Interviewer: The site on this Bacteroidota DUF721 domain-containing protein mixes greasy helical surface with charged side chains and an aromatic patch on nearby strands. How does a minibinder cover the nonpolar parts without burying polar groups that need water?

The target sequence is: MMKSRPYLSLGDAIQQFLERHGLKEKTKVQEVIAQWEQLMGKPIAGNTEKLWFNDGVLYIKMSSPVWVNELSLARGKIRELVNQRMQAPVVKEVRIF

The starting binder, 74 residues long, is: MSFKEYYEEAVRLIEELKKKPGYEEYAEELLEILEEHGEEGEKGRRDAKKLVKVLKNLLKIAEAEEEAAEEAAQ

This is the structural model for those sequences.
């Protein structure tokens, strides 16, 4: 006789894993920003060196100080674009350097 | 790709994730989940594909965190 445990599909078990470890938002945001060129256009994407998200902060490393200054003027718009794709206010701050 | 192909890809990605600081236990847990819940069939194939996608995202996060930690250590 099998042990009395609820059956879980692989998909459900993956979701429970992400929820248990607080990874659901982080992995979804990573998926969204993997399409960075579609979000921001070629000039910005071609000058972005690194891009990652942690604890509500989207980190963006640009290739030069000129691009840091340019993108810093658009910080609020970047946050809004990512949060719109997420359909939730998961990005609280954008740091550009 | 078939279920078997996604399963094998997931195992490869899990081994890579196991090498990332702070992600070893996640990798072990995801392998257990795959072994315990992975099933042939259309739903099983879709779920295995989802696992591959989750693993790729976790690897990107782990790599970015490593680079950020190295830069902050100056």
């Amino acid at each position: 006789m099998m042990k009395s445990r609820p059956y879980l599909s692989l998909g459900d078990a993956i979701q429970q894993f992400l929820e248990r470890h607080g990874l659901k938002e982080k992995t979804k945001v990573q998926e969204v920003i993997a399409q960075w060129e579609q979000l921001m256009g070629k000039p910005i994407a071609g000058n972005t060196e690194k891009l990652w998200f942690n604890d509500g902060v989207l980190y963006i490393k640009m290739s030069s100080p000129v691009w840091v200054n340019e993108l810093s003027l658009a910080r609020g718009k970047i946050r809004e674009l990512v949060n719109q794709r997420m359909q939730a206010p998961v990005v609280k701050e954008v740091r550009i350097f | 790709m078939s279920f078997k192909e996604y399963y094998e890809e997931a195992v490869r990605l899990i081994e890579e994730l196991k090498k990332k600081p702070g992600y070893e236990e996640y990798a072990e847990e995801l392998l257990e989940i795959l072994e315990e819940h992975g099933e042939e069939g259309e739903k099983g194939r879709r779920d295995a594909k989802k696992l591959v996608k989750v693993l790729k995202n976790l690897l990107k996060i782990a790599e970015a965190e490593e680079e950020a930690a190295e830069e902050a250590a100056q």

Designer: Its second helix lies against the target's F17 and H21, and the following loop meets the target's L8 and L10. Its third helix runs past the target's I14, L18 and Q30 to W52. All structures and outcomes here are computed, so every statement about binding is a prediction rather than a measurement.

Interviewer: Take K60M. The binder's K60, in helix 3, rests against the target's Q30.

Designer: Predicted binding is essentially unchanged, so the starting design remains the running best. Methionine also meets Q30, which suggests that this contact needs no positive charge.

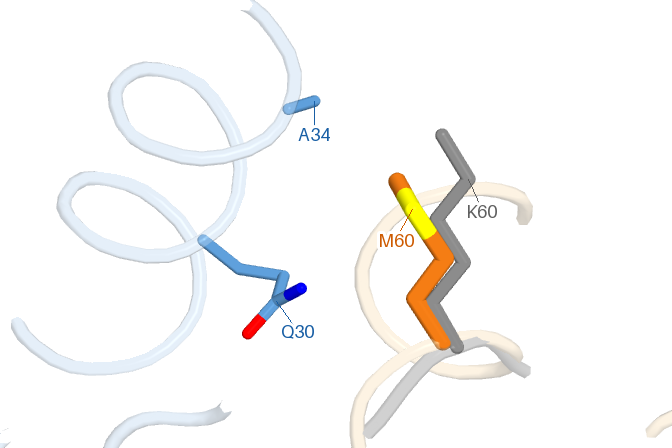
K60M beside the target's Q30 and A34, with the old side chain gray, the new one orange and target residues blue. The close-ups each come from a single predicted structure, whose polar contacts are dashed; only those that persist from model to model count as bonds in the text.

Interviewer: What about L58H? That helix 3 leucine touches the target's L23 and T27.

Designer: It brings a large predicted loss and is dropped. The complex cannot be modelled with confidence, so there are no new contacts to describe. A polar ring is probably a poor substitute for leucine against this largely nonpolar surface.

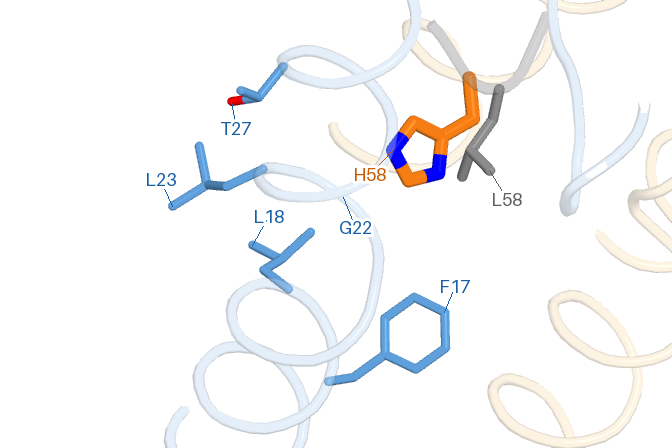
L58H with the target's F17, L18, G22, L23 and T27.

Interviewer: Next door is N57L, where the asparagine contacts the target's Q30.

Designer: This is a predicted gain, and it becomes the running best. Leucine keeps Q30 and also reaches the target's T27 and E31. Those residues are polar, but their side chains contain carbon that leucine can plausibly cover without needing hydrogen-bond partners of its own.

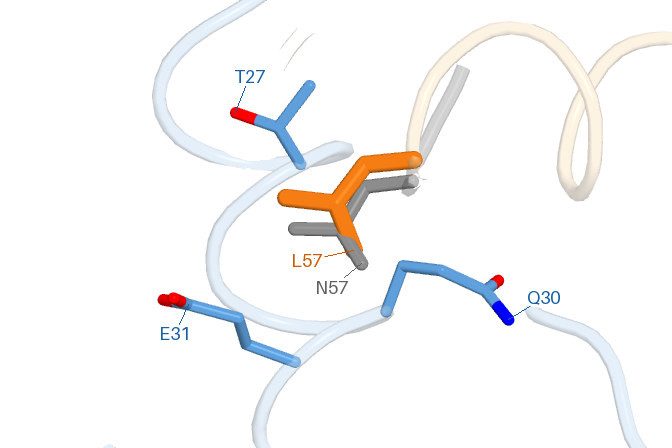
N57L with the target's T27, Q30 and E31.

Interviewer: On that background, what does G38A do? The glycine sits in the loop and just grazes the target's L10.

Designer: The prediction stays level, and glycine stays too. Alanine is equally marginal against L10, so the added methyl seems to find little to cover.

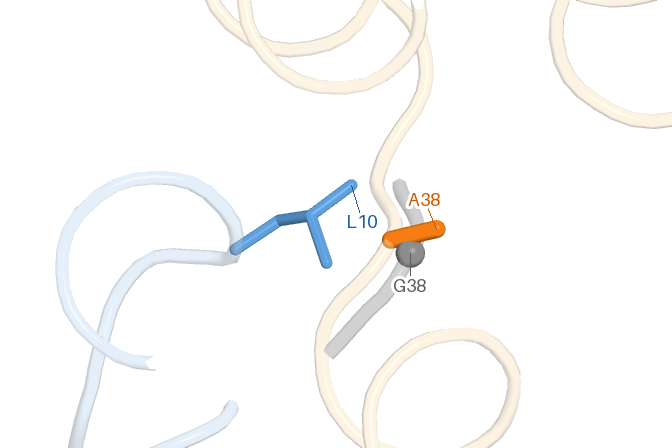
G38A near the target's L10.

Interviewer: E35Q changes a helix 2 glutamate that makes no consistent contact with the target.

Designer: There is no appreciable predicted change, and it is not kept. Glutamine finds no regular partner either, so the charge here appears unimportant.

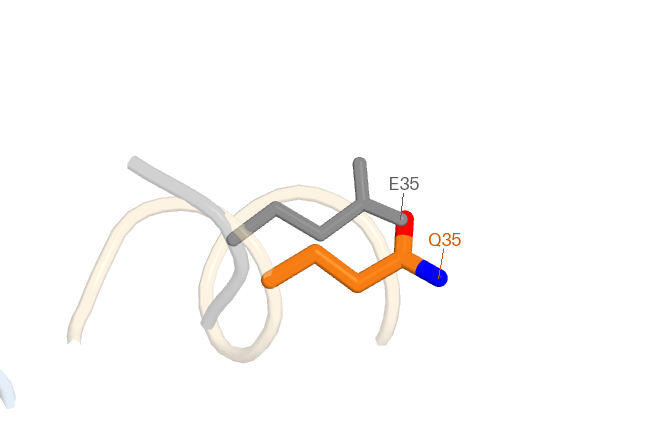
E35Q, with no target residue near enough to show.

Interviewer: And reversing a charge with E39K? This loop glutamate also lacks a lasting target contact.

Designer: Predicted binding holds steady, leaving the running best as it is. Lysine likewise stays unengaged, and water presumably accommodates either charge.

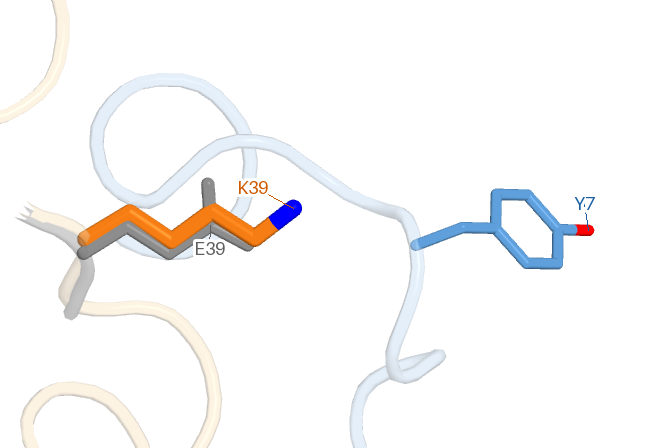
E39K with the target's Y7.

Interviewer: E70A is toward the end of helix 3, where the glutamate has no regular target partner.

Designer: A predicted gain follows, and the substitution joins N57L in the running best. Alanine makes no steady contact itself. Elsewhere, the binder's A68 picks up the target's N54, while its L58 leaves the target's T27 and its E67 stops packing against the target's K50. The contacts don't explain the gain, though alanine may steady the helix or ease repulsion among its glutamates.

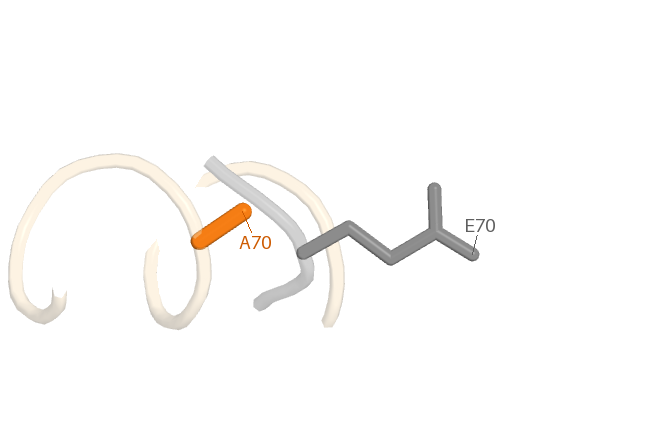
E70A, with no target residue close enough to appear.

Interviewer: How does L57I compare? The leucine now spans the target's T27, Q30 and E31.

Designer: It gives a predicted loss, so leucine remains. Isoleucine touches the same residues, but its neighbors shift. The binder's K53 and K60 lose packing with the target's E31 and Q30, respectively, and contacts rearrange around the target's K50 and W52. Isoleucine branches next to the backbone, which may seat the helix less comfortably. Being nonpolar is apparently not enough here.

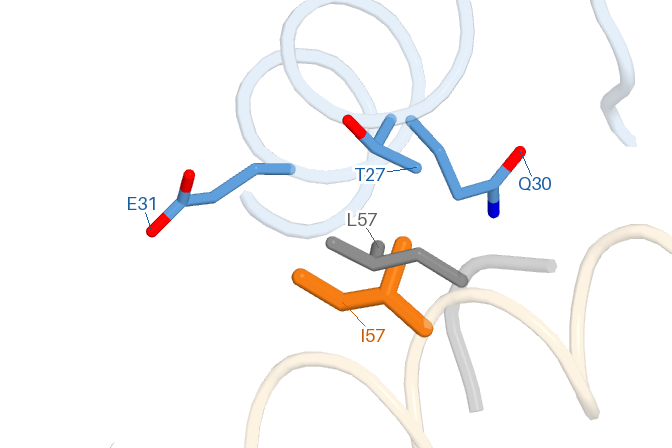
L57I against the target's T27, Q30 and E31.

Interviewer: Consider K50R. The binder's own K50, in helix 3, lies against the target's Q15.

Designer: The design shows neither a predicted gain nor a loss, and lysine is retained. Arginine hydrogen-bonds to Q15, but an exposed hydrogen bond may do little more than replace one with water.

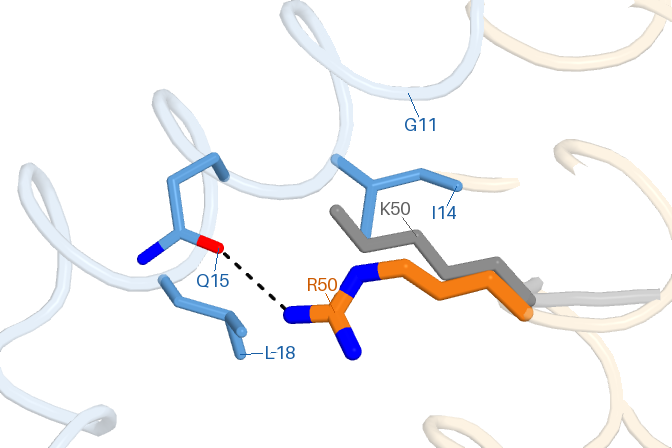
The binder's K50R with the target's G11, I14, Q15 and L18.

Interviewer: Y26F removes a hydroxyl in helix 2, where tyrosine contacts the target's F17, H21 and L23.

Designer: It comes out about even in the prediction and isn't carried forward. Phenylalanine preserves those contacts, and the binder's E67 regains packing with the target's K50. The hydroxyl looks dispensable.

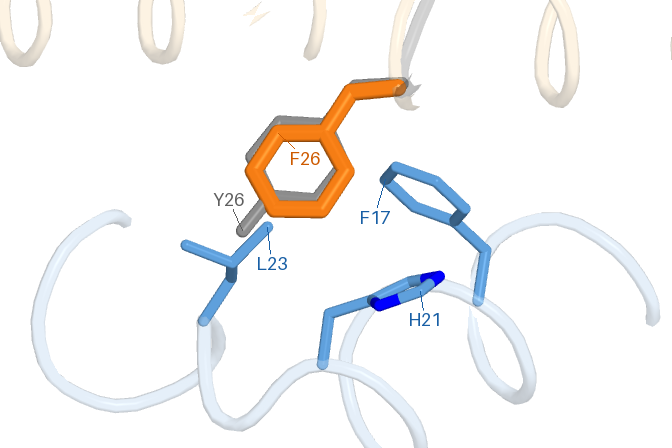
Y26F with the target's F17, H21 and L23.

Interviewer: What happens with H37I? This loop histidine hydrogen-bonds to the backbone of the target's L8 and touches its S9 and L10.

Designer: Predicted binding hardly moves, so histidine stays. Isoleucine keeps only L10, and the binder's D47 loses its hold on the target's G11. Meanwhile the binder's I33 trades the target's F17 for L10, and its L58 picks up F17. New nonpolar contact may offset the missing hydrogen bonds.

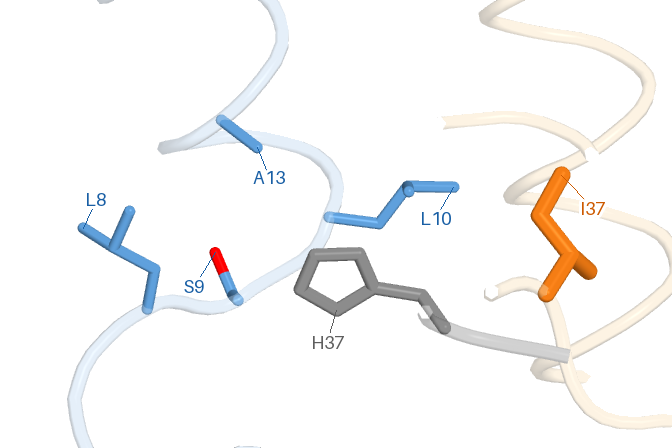
H37I with the target's L8, S9, L10 and A13.

Interviewer: And H37M, replacing that same histidine with a flexible chain?

Designer: Again the predicted result is a tie, and it is set aside. Methionine touches only the target's L10, which the binder's E36 now also meets. The binder's K50 takes over from D47 in hydrogen-bonding to the target's G11 backbone, and its I33 moves from the target's F17 to I14. This region seems able to swap partners.

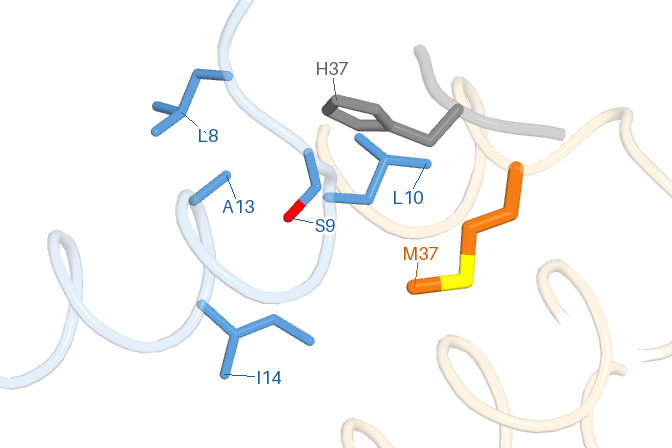
H37M with the target's L8, S9, L10, A13 and I14.

Interviewer: H37R puts a positive charge in the histidine's place.

Designer: The prediction is flat here as well, and the running best stands. Arginine lies against the target's L8 and L10 without the backbone hydrogen bond. Every residue tried here reaches L10, and that hydrogen bond appears optional.

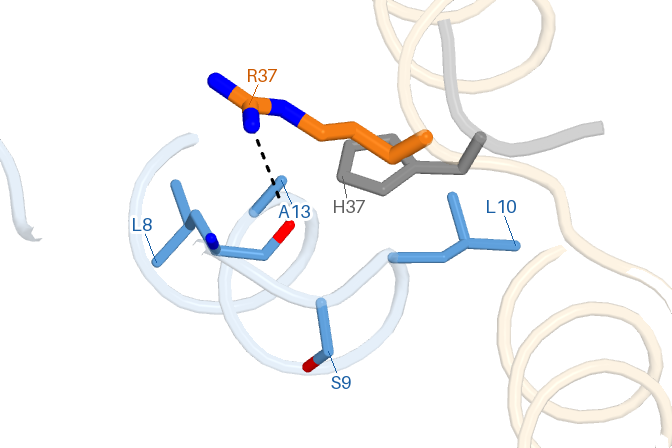
H37R with the target's L8, S9, L10 and A13.

Interviewer: Y26I takes away the ring that meets the target's F17, H21 and L23. What follows?

Designer: No real predicted change, and tyrosine is kept. Isoleucine retains only F17. Taken with the phenylalanine design, this suggests that nonpolar contact with F17 may suffice, with no need for an aromatic ring.

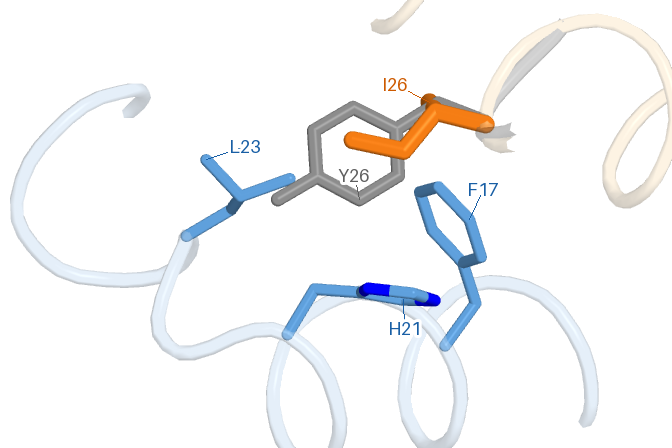
Y26I with the target's F17, H21 and L23.

Interviewer: V54I adds a carbon in helix 3, where valine sits against the target's I14 and L18.

Designer: The result is a predicted loss, so valine stays. Isoleucine keeps L18 but not I14. The binder's L58 regains the target's T27, while its E67 and A68 lose the target's W52 and N54. The extra bulk may nudge the helix and disturb its far end.

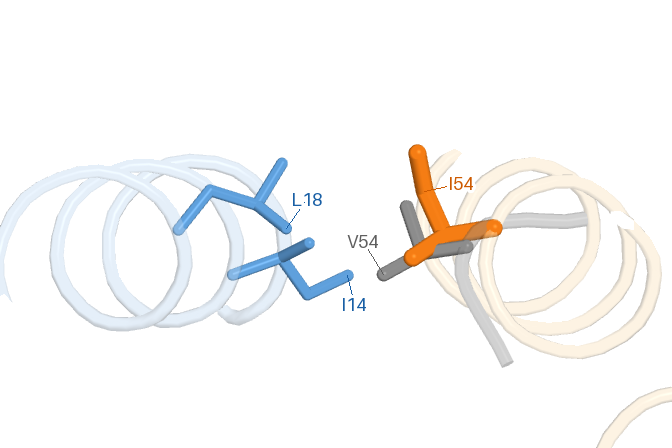
V54I with the target's I14 and L18.

Interviewer: What of L51K, a turn earlier? That leucine contacts the target's I14.

Designer: Predicted binding suffers a large loss, and the design is discarded. Lysine reaches the target's L10 as well as I14, but the binder's D47 loses its packing and backbone hydrogen bond with the target's G11. Since the H37 variants tolerate losing that bond, the likelier cost is placing a charge among nonpolar side chains.

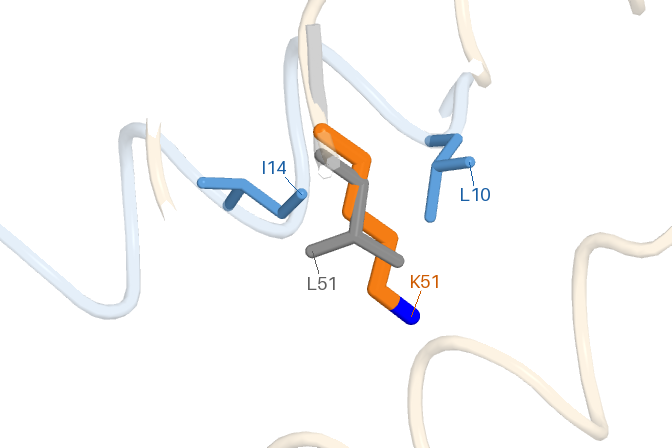
L51K with the target's L10 and I14.

Interviewer: E67Q neutralizes a helix 3 glutamate that forms a salt bridge with the target's K50 and touches its W52.

Designer: The predictions are about equal, and glutamate remains. Glutamine keeps W52 and gives up the salt bridge, which probably contributes little because water competes for both charges.

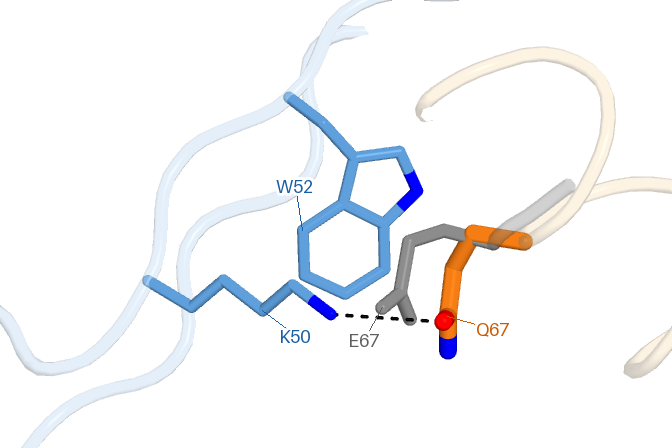
E67Q with the target's K50 and W52.

Interviewer: Beside it is A68E. The alanine touches the target's N54.

Designer: That produces a large predicted loss and is not adopted. Glutamate hydrogen-bonds to the target's Y59 instead of contacting N54, and the binder's L58 recovers the target's T27. The new bond may not repay the cost of fitting a larger, charged group against the strands.

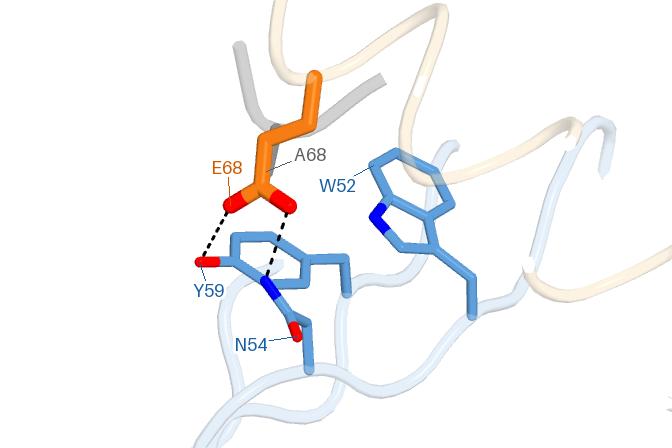
A68E with the target's W52, N54 and Y59.

Interviewer: And A64G? This helix 3 alanine rests against the target's W52.

Designer: It yields a predicted gain and enters the running best. Glycine only brushes the target's W52, F53 and N54, and the binder's I33 loses the target's F17. Glycine usually destabilizes helices, and these contacts don't account for the gain. Removing the methyl may let the helix settle closer to the strands.

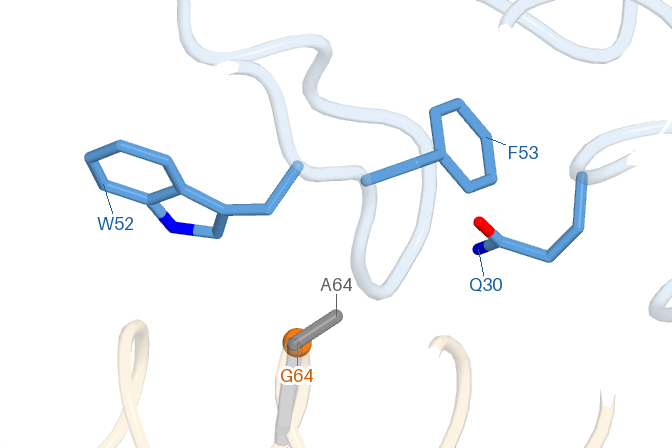
A64G with the target's Q30, W52 and F53.

Interviewer: Which design is best overall?

Designer: N57L+E70A+A64G, a large predicted gain over the start, with a confidently modelled interface.

Its sequence is: MSFKEYYEEAVRLIEELKKKPGYEEYAEELLEILEEHGEEGEKGRRDAKKLVKVLKLLLKIAEGEEEAAAEAAQ

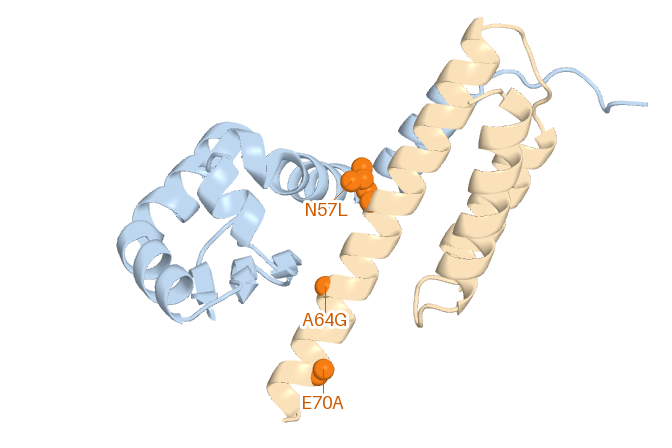
The whole final complex, with the target pale blue, the binder pale orange and side chains that differ from the start as orange spheres.

Interviewer: So what does this target want from a binder?

Designer: The predictions favor a closely fitted, nonpolar face on helix 3. That means the binder's L51 and V54 against the target's I14 and L18, its L58 against the target's L23, and its L57 across the target's T27, Q30 and E31. Shape matters, since leucine beats isoleucine at binder position 57 and valine beats it at 54. Toward the target's strands, they favor small binder residues: glycine at 64, alanine at 68 and, for less obvious reasons, alanine at 70 just off the interface.

Binder positions 26 and 37 accept varied side chains, all of which still reach the target's F17 and L10, respectively. The substitutions tried at binder positions 35, 38, 39, 50, 60 and 67 make little predicted difference. What the predictions warn against is polar or charged groups at binder positions 51 and 58, and a bulky acid at 68, even when it supplies a new hydrogen bond.